# Editing a nanobody against a DinB-like protein

The target is a DinB-like domain-containing protein from the Bacteroidota/Chlorobiota group.

Target sequence: MSNEKTKALIKTYQMARNLSNYYISKMEGIDIHKVYEVNGVQMNSAYWILAHLVWTEHFLIVEGIGGESMGIEWLNDFGFGSAPDKIRNKPPIEEVKQRFEDVHNRSMDILNKLTDEQMKEGNNIEANFGGSKDKFHVLMHAIRHEPMHIGQLSWILKANGVRLT

Starting nanobody, numbered sequentially along the chain: QVQLVESGGGLVQAGGSLRLSCAASGSEIFYYGMGWYRQAPGKQREVVATSLSPLFIDYADSVKGRFTISRDNDKNTVDLQMNNLKPEDTADYYCRAREISASRAGLKYWGQGTQVTVSS

In silico complex, binder last:
């Protein structure tokens, strides 16, 4: 019946994505595969961050909320606990950017069709986020997760002399 | 593709403890949401504990505070520590791997099970 809560969360998620696109647009000209080391610890690369965001949106929204799969095989290496040095299949950055858009378009198609009642139903990935298995908490996790990784990207951009003004 | 073998089941007195272990081969558990399920005689299989990742762990209400799931990606194992066991915990216990890949979402692989009997 109502979809007011769902619309508010979708808008919040779209605002996060708009910010992500700004930082991603600033990656031109940097070594996206460089893995930085801080006190002997390997950090994430810009390439991994973008590919991981594609995996995460597909896992949380396309699978978790929509119950679907887009059949993008290379995403398998970019899930939980993945790292730049353990990637078996490394598609070109142009494909990663294309899938960033493709998965987002599918995610928006899925979310825009759902009511608040449907979003209270259990997710399809057996995930408990913040004490609930409903689809609302899956979307809330997507909202908080993407900016966290974009924050990591902003440090990489600064390390490459990119001004974020 | 992934094969799962459970061990550690047996007979234990109420209030006792057991540790179940699930050894995986043929694939790395890194690529799976892992879980423990149980089935008592005449009942449907039910979730006991899941580990989608080390950060995202969930338990059935009936076992919270008593059972702990843990994964060891280096040894390719998933364990279930079961403390303060009750007769109603008596069941066959199954390890499960769920594909979290974009291409094979939702595919599940099961072990053959290990029997746990809790005597009063």
């Amino acid at each position: 019946m109502s979809n007011e809560k769902t619309k508010a969360l979708i808008k919040t998620y779209q605002m996060a994505r708009n910010l992500s696109n700004y930082y991603i647009s600033k990656m031109e000209g940097i070594d996206i595969h460089k893995v930085y080391e801080v006190n002997g610890v390997q950090m994430n690369s810009a390439y991994w961050i973008l590919a991981h965001l594609v995996w995460t949106e597909h896992f949380l929204i396309v699978e978790g909320i929509g119950g679907e799969s887009m059949g993008i095989e290379w995403l398998n290496d970019f899930g939980f606990g993945s790292a730049p040095d353990k990637i078996r299949n490394k598609p070109p950055i142009e494909e990663v950017k294309q899938r960033f858009e493709d998965v987002h378009n599918r995610s928006m198609d899925i979310l825009n069709k759902l009511t608040d009642e449907q979003m209270k139903e259990g997710n399809n990935i057996e995930a408990n986020f913040g004490g609930s298995k409903d689809k609302f908490h899956v979307l809330m996790h997507a909202i908080r997760h993407e900016p966290m990784h974009i924050g990591q990207l902003s440090w990489i951009l600064k390390a490459n002399g990119v001004r974020l003004t | 593709q992934v094969q799962l073998v459970e061990s550690g089941g047996g007979l234990v007195q109420a209030g006792g403890s057991l540790r179940l272990s699930c050894a995986a081969s043929g694939s790395e558990i890194f690529y799976y949401g892992m879980g423990w399920y149980r089935q008592a005689p005449g009942k449907q299989r039910e979730v006991v504990a899941t580990s989608l990742s080390p950060l995202f762990i969930d338990y059935a209400d009936s076992v919270k505070g008593r059972f702990t799931i843990s994964r060891d990606n280096d040894k390719n194992t998933v364990d279930l520590q079961m403390n303060n066991l009750k007769p109603e915990d008596t069941a066959d216990y199954y390890c499960r791997a769920r594909e979290i890949s974009a291409s094979r979402a939702g595919l599940k692989y099961w072990g053959q099970g290990t029997q746990v009997t809790v005597s009063s």

Every structure and binding outcome here is computed from predicted complexes rather than measured.

## Step 1: Position 100

Q: How does leucine in place of the binder's Ile100 alter recognition of the target?

A: Predicted recognition is essentially unchanged, so the parent sequence, our best design so far, stays. In the CDR3 loop, isoleucine rests against the target's Trp55, Phe59 and Phe80. The equally hydrophobic leucine keeps only Phe59, suggesting that this position need not reach all three rings.

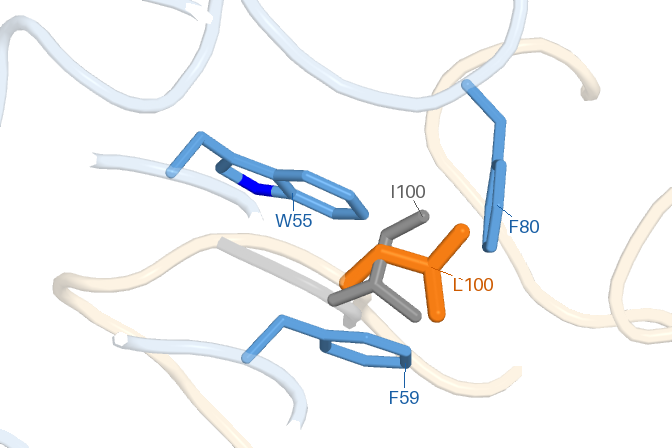
Leucine in place of Ile100 beside target Trp55, Phe59 and Phe80, with the old side chain gray, the new one orange and target residues blue. Each close-up shows one of several predicted models, with close polar atoms joined by dashes; a bond that most other predictions lack is treated as absent in the text.

## Step 2: Position 56

Q: Could tryptophan in place of the binder's Phe56 boost affinity?

A: No, it is predicted to reduce binding, and Phe56 stays. This CDR2 ring nestles against the target's Phe80, Phe129 and His141. With tryptophan, the complex cannot be modelled reliably, perhaps because the larger double ring fits that aromatic cluster poorly.

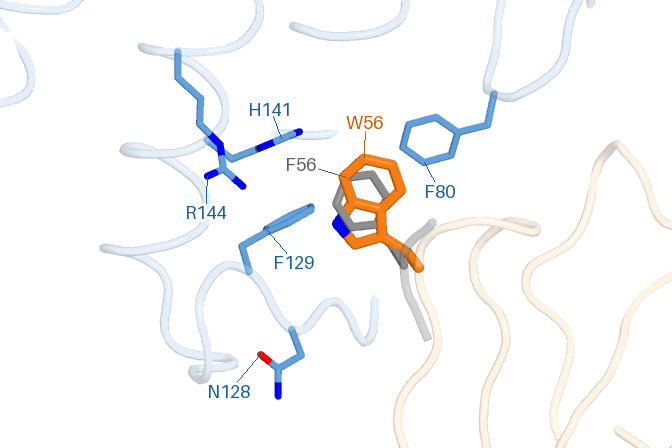
Tryptophan in place of Phe56, with target Phe80, Phe129 and His141.

## Step 3: Position 53

Q: What's the call on lysine in place of the binder's Ser53: keep, cut or indifferent?

A: Cut; predicted binding worsens sharply. The small CDR2 serine lies against the target's Phe80, whereas the lysine variant finds no convincing placement. A long, charged side chain may be hard to accommodate there.

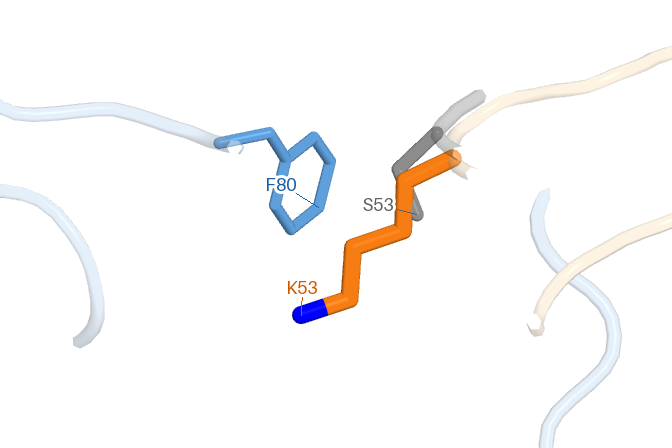
Lysine in place of Ser53, beside target Phe80.

## Step 4: Position 96

Q: How does alanine in place of the binder's Arg96 affect recognition?

A: Predicted recognition becomes much worse, so the edit is dropped. Arg96, at the base of CDR3, forms a salt bridge with the target's Glu126. Alanine has neither the charge nor the reach for that pairing, which may explain why the binder's placement becomes uncertain.

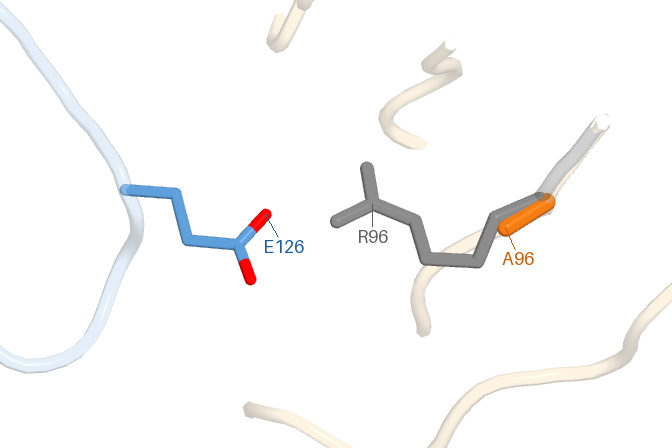
Alanine in place of Arg96, overlaid on the parent's pose beside target Glu126.

## Step 5: Position 96

Q: Could lysine in place of the binder's Arg96 strengthen binding?

A: No, predicted binding falls, though less than with alanine, and Arg96 stays. Lysine preserves the positive charge but still yields no dependable complex. The target's Glu126 may also need arginine's longer reach and forked, hydrogen-bonding tip.

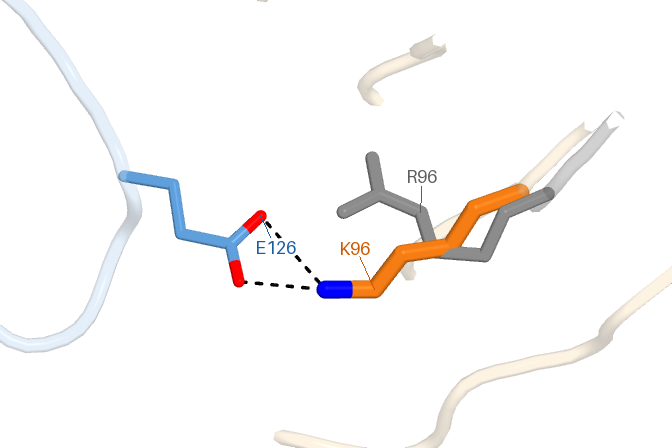
Lysine in place of Arg96, beside target Glu126.

## Step 6: Position 33

Q: Keep, cut or indifferent: threonine in place of the binder's Gly33?

A: Keep; predicted binding improves, and Thr33 joins the parent sequence. Glycine at this CDR1 position has no consistent partner, and threonine only grazes the target's Glu126. Elsewhere, binder Glu28 gains a salt bridge to target Lys86 and binder Arg98 settles against Glu126, while binder Leu52 leaves target Ala127. The benefit may be indirect, with threonine steadying a loop that glycine leaves flexible.

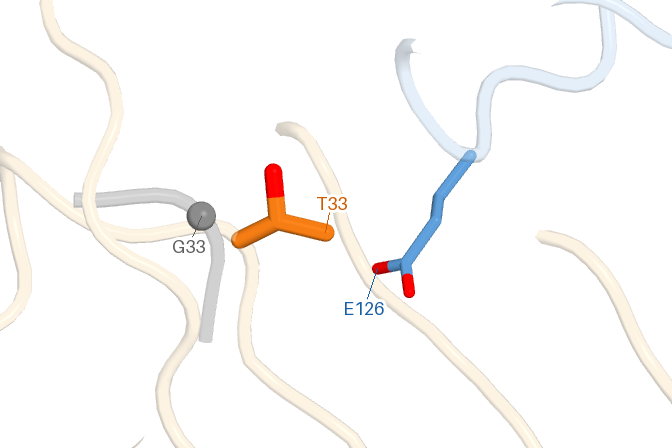
Threonine in place of Gly33, beside target Glu126.

## Step 7: Position 102

Q: What does leucine in place of the binder's Ala102 do to recognition?

A: Predicted recognition improves greatly, and Leu102 is carried forward. In CDR3, alanine touches the target's Leu75 and makes backbone hydrogen bonds to its Ser69 and Asn76. Leucine instead lies against target Glu63 and Gly67, with a backbone hydrogen bond to Glu63.

The larger side chain seems to give the loop a better resting place. The gain comes even though the binder loses its Glu28 salt bridge and the hydrogen bond from its Ser103 to target Glu73.

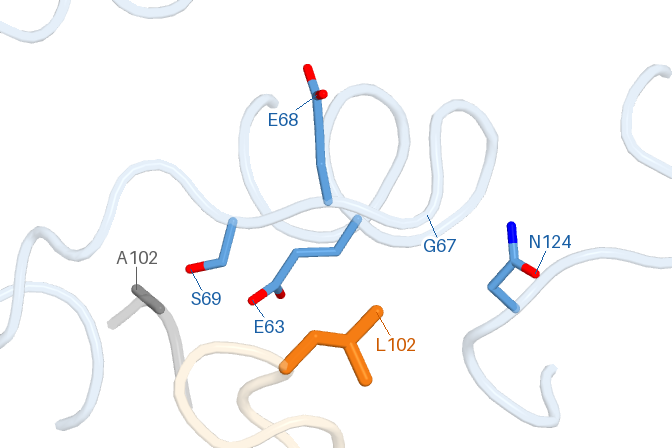
Leucine in place of Ala102 near target Glu63, Gly67 and Ser69, with the old binder overlaid on the new pose.

## Step 8: Position 102

Q: Could isoleucine in place of the binder's Leu102 tighten binding?

A: No, binding is expected to weaken, so Leu102 remains. Isoleucine holds the same contacts and adds target Glu68, while binder Ser101 gains a hydrogen bond to target Glu63. These contacts do not explain the loss, though branching nearer the backbone may suit the loop less well.

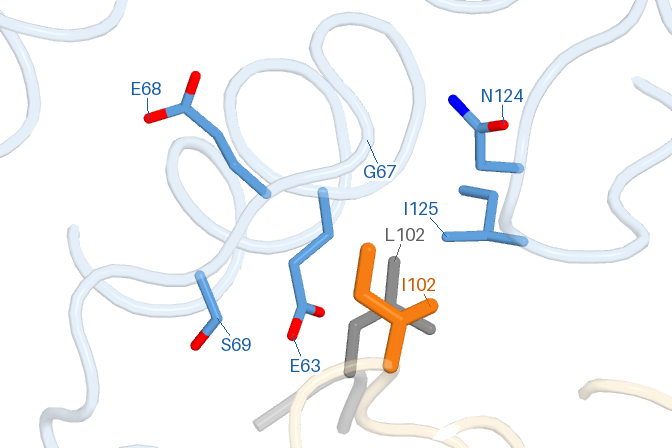
Isoleucine in place of Leu102, with target Glu63, Gly67 and Glu68.

## Step 9: Position 53

Q: What's the verdict on isoleucine in place of the binder's Ser53?

A: Cut; modelled binding is far weaker. Both residues touch the target's Phe80, so the contacts offer no explanation. Since charged lysine and hydrophobic isoleucine both fare badly, size is a plausible common problem.

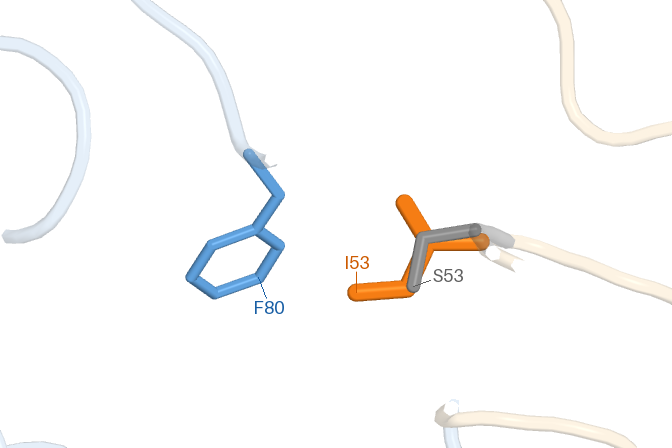
Isoleucine in place of Ser53, beside target Phe80.

## Step 10: Position 101

Q: How does proline in place of the binder's Ser101 change recognition?

A: Predicted recognition worsens greatly, and serine stays. This CDR3 serine lightly brushes the target's Glu63 and Asn76, while proline sits against Asn76 alone. Proline restricts the backbone and has no hydroxyl, and either difference could disfavor the loop's binding shape.

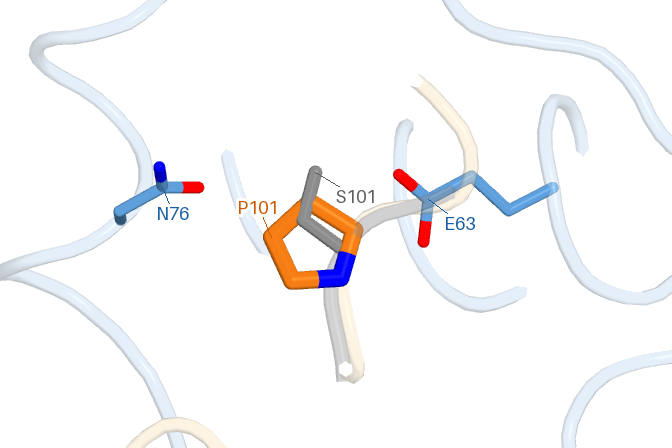
Proline in place of Ser101, with target Glu63 and Asn76.

## Step 11: Position 100

Q: With Thr33 and Leu102 now present, could leucine in place of the binder's Ile100 boost affinity?

A: No, predicted binding stays about level, and the parent sequence keeps isoleucine. Either side chain meets the target's Phe59. Binder Leu52 regains target Ala127 and binder Ser101 forms a hydrogen bond to target Glu63, but the extra contacts bring no clear benefit.

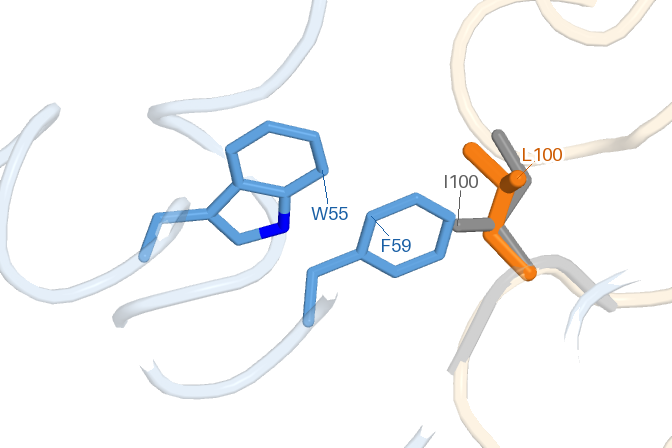
Leucine in place of Ile100, with target Trp55 and Phe59.

## Step 12: Position 56

Q: Keep, cut or indifferent: lysine in place of the binder's Phe56?

A: Cut; predicted binding drops steeply. The ring that meets the target's Phe80, Phe129 and His141 is gone, and no trustworthy complex emerges. Lysine has no flat face to offer these rings, and burying its charge among them is probably costly.

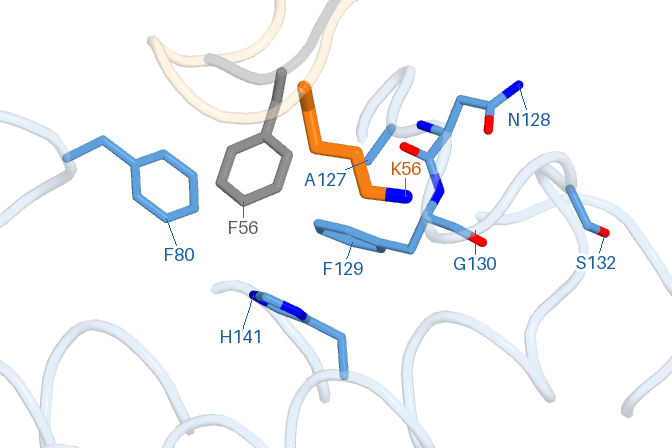
Lysine in place of Phe56, overlaid on the parent's pose near target Phe80, Phe129 and His141.

## Step 13: Position 33

Q: How does arginine in place of the binder's Thr33 alter recognition?

A: Predicted recognition is far poorer, so Thr33 stays. Where threonine only skims the target's Glu126, arginine presses against it, forms a salt bridge and hydrogen-bonds to the backbone of target Ile125 and Glu126. However, binder Asp58 loses its hydrogen bond to target Asn128 and its close fit against Asn128 and Lys133. Making room for arginine may disturb the neighboring interface more than the new bonds repay.

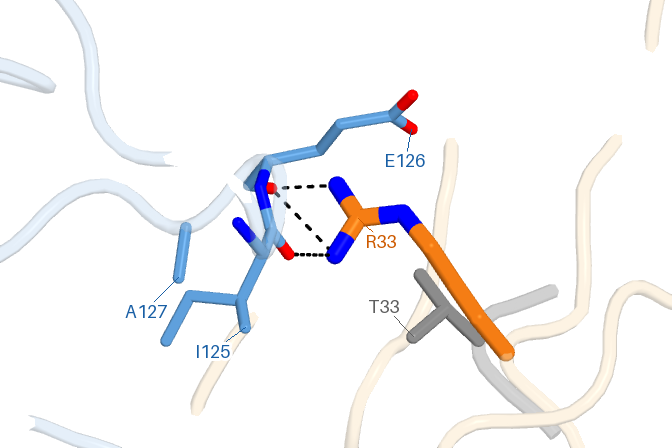
Arginine in place of Thr33, with target Ile125, Glu126 and Ala127.

## Step 14: Positions 99, 100 and 105

Q: Could phenylalanine in place of Glu99, leucine in place of Ile100 and arginine in place of Ala105 together boost the binder's affinity?

A: Yes, predicted binding improves, and all three CDR3 edits enter the parent sequence. Phe99 leans on the target's Asn76, where glutamate has no regular partner. Leu100 keeps the contact with target Phe59, and position 105 makes no lasting contact before or after.

Binder Leu52 also gains target Glu126 and Ala127, and binder Ser101 hydrogen-bonds to target Glu63, while binder Arg98 loses its bond to the backbone of target Asn124. Leu100 alone is about neutral, and neither of the other edits is tried separately, so the credit belongs to the set.

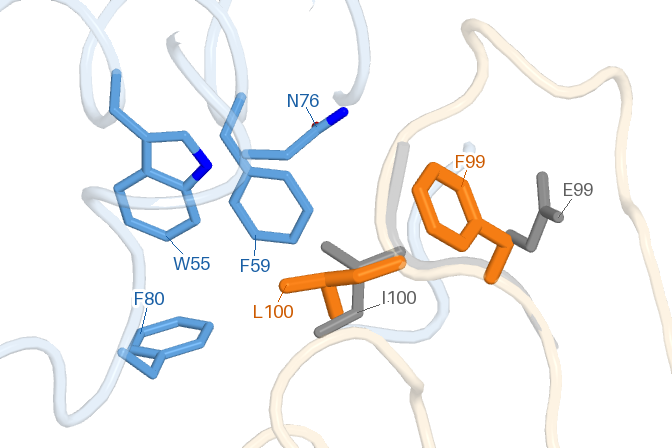
Phenylalanine in place of Glu99 and leucine in place of Ile100, with target Trp55, Phe59, Asn76 and Phe80.

## Step 15: Positions 52, 98 and 99

Q: What's the call on a binder with phenylalanine in place of Leu52, isoleucine in place of Arg98 and leucine in place of Phe99?

A: Cut; predicted binding is much weaker. In the parent, CDR2's Leu52 spans the target's Phe59, Phe80, Glu126 and Ala127. In CDR3, Arg98 forms a salt bridge with Glu126 and Phe99 meets target Asn76. The variant cannot be placed with confidence. Crowding at 52, lost charge at 98 or the missing ring at 99 could each contribute.

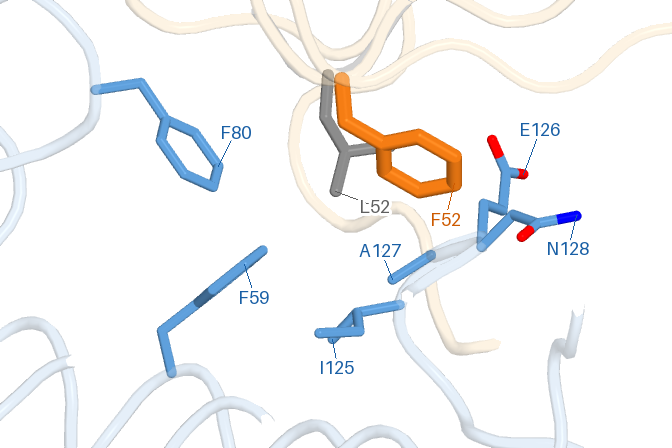
Phenylalanine in place of Leu52, overlaid on the parent's pose near target Phe59, Phe80, Glu126 and Ala127.

## What this target wants from a binder

The best design carries Thr33, Phe99, Leu100, Leu102 and Arg105. Its interface is confidently modelled, and its predicted binding is far better than the starting nanobody's.

Final sequence: QVQLVESGGGLVQAGGSLRLSCAASGSEIFYYTMGWYRQAPGKQREVVATSLSPLFIDYADSVKGRFTISRDNDKNTVDLQMNNLKPEDTADYYCRARFLSLSRRGLKYWGQGTQVTVSS

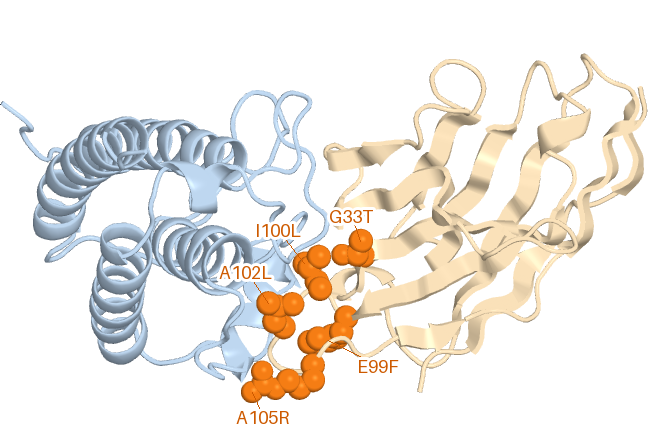
The whole final complex, with the target pale blue, the binder pale orange and side chains that differ from the start as orange spheres.

The predictions favor well-fitted hydrophobic side chains over the target's aromatic residues. Binder Phe56 meets target Phe80, Phe129 and His141, while binder Leu52 and either leucine or isoleucine at 100 cover target Phe59. Small residues do best at two other binder positions: serine at 53 and threonine at 33.

They also favor complementary charges, with binder Arg96 and Arg98 at target Glu126, binder Asp58 at target Lys133, and binder Arg104 at target Glu73. Of these, only Arg96 is tested alone. The largest predicted gain comes from leucine at binder position 102, against target Glu63 and Gly67.

In the binder, the predictions argue against bulk at 53, tryptophan or lysine at 56, shortening Arg96, proline at 101, isoleucine at 102 and arginine at 33. The last two add contacts yet weaken predicted binding, so an edit is best judged by how the whole interface fares.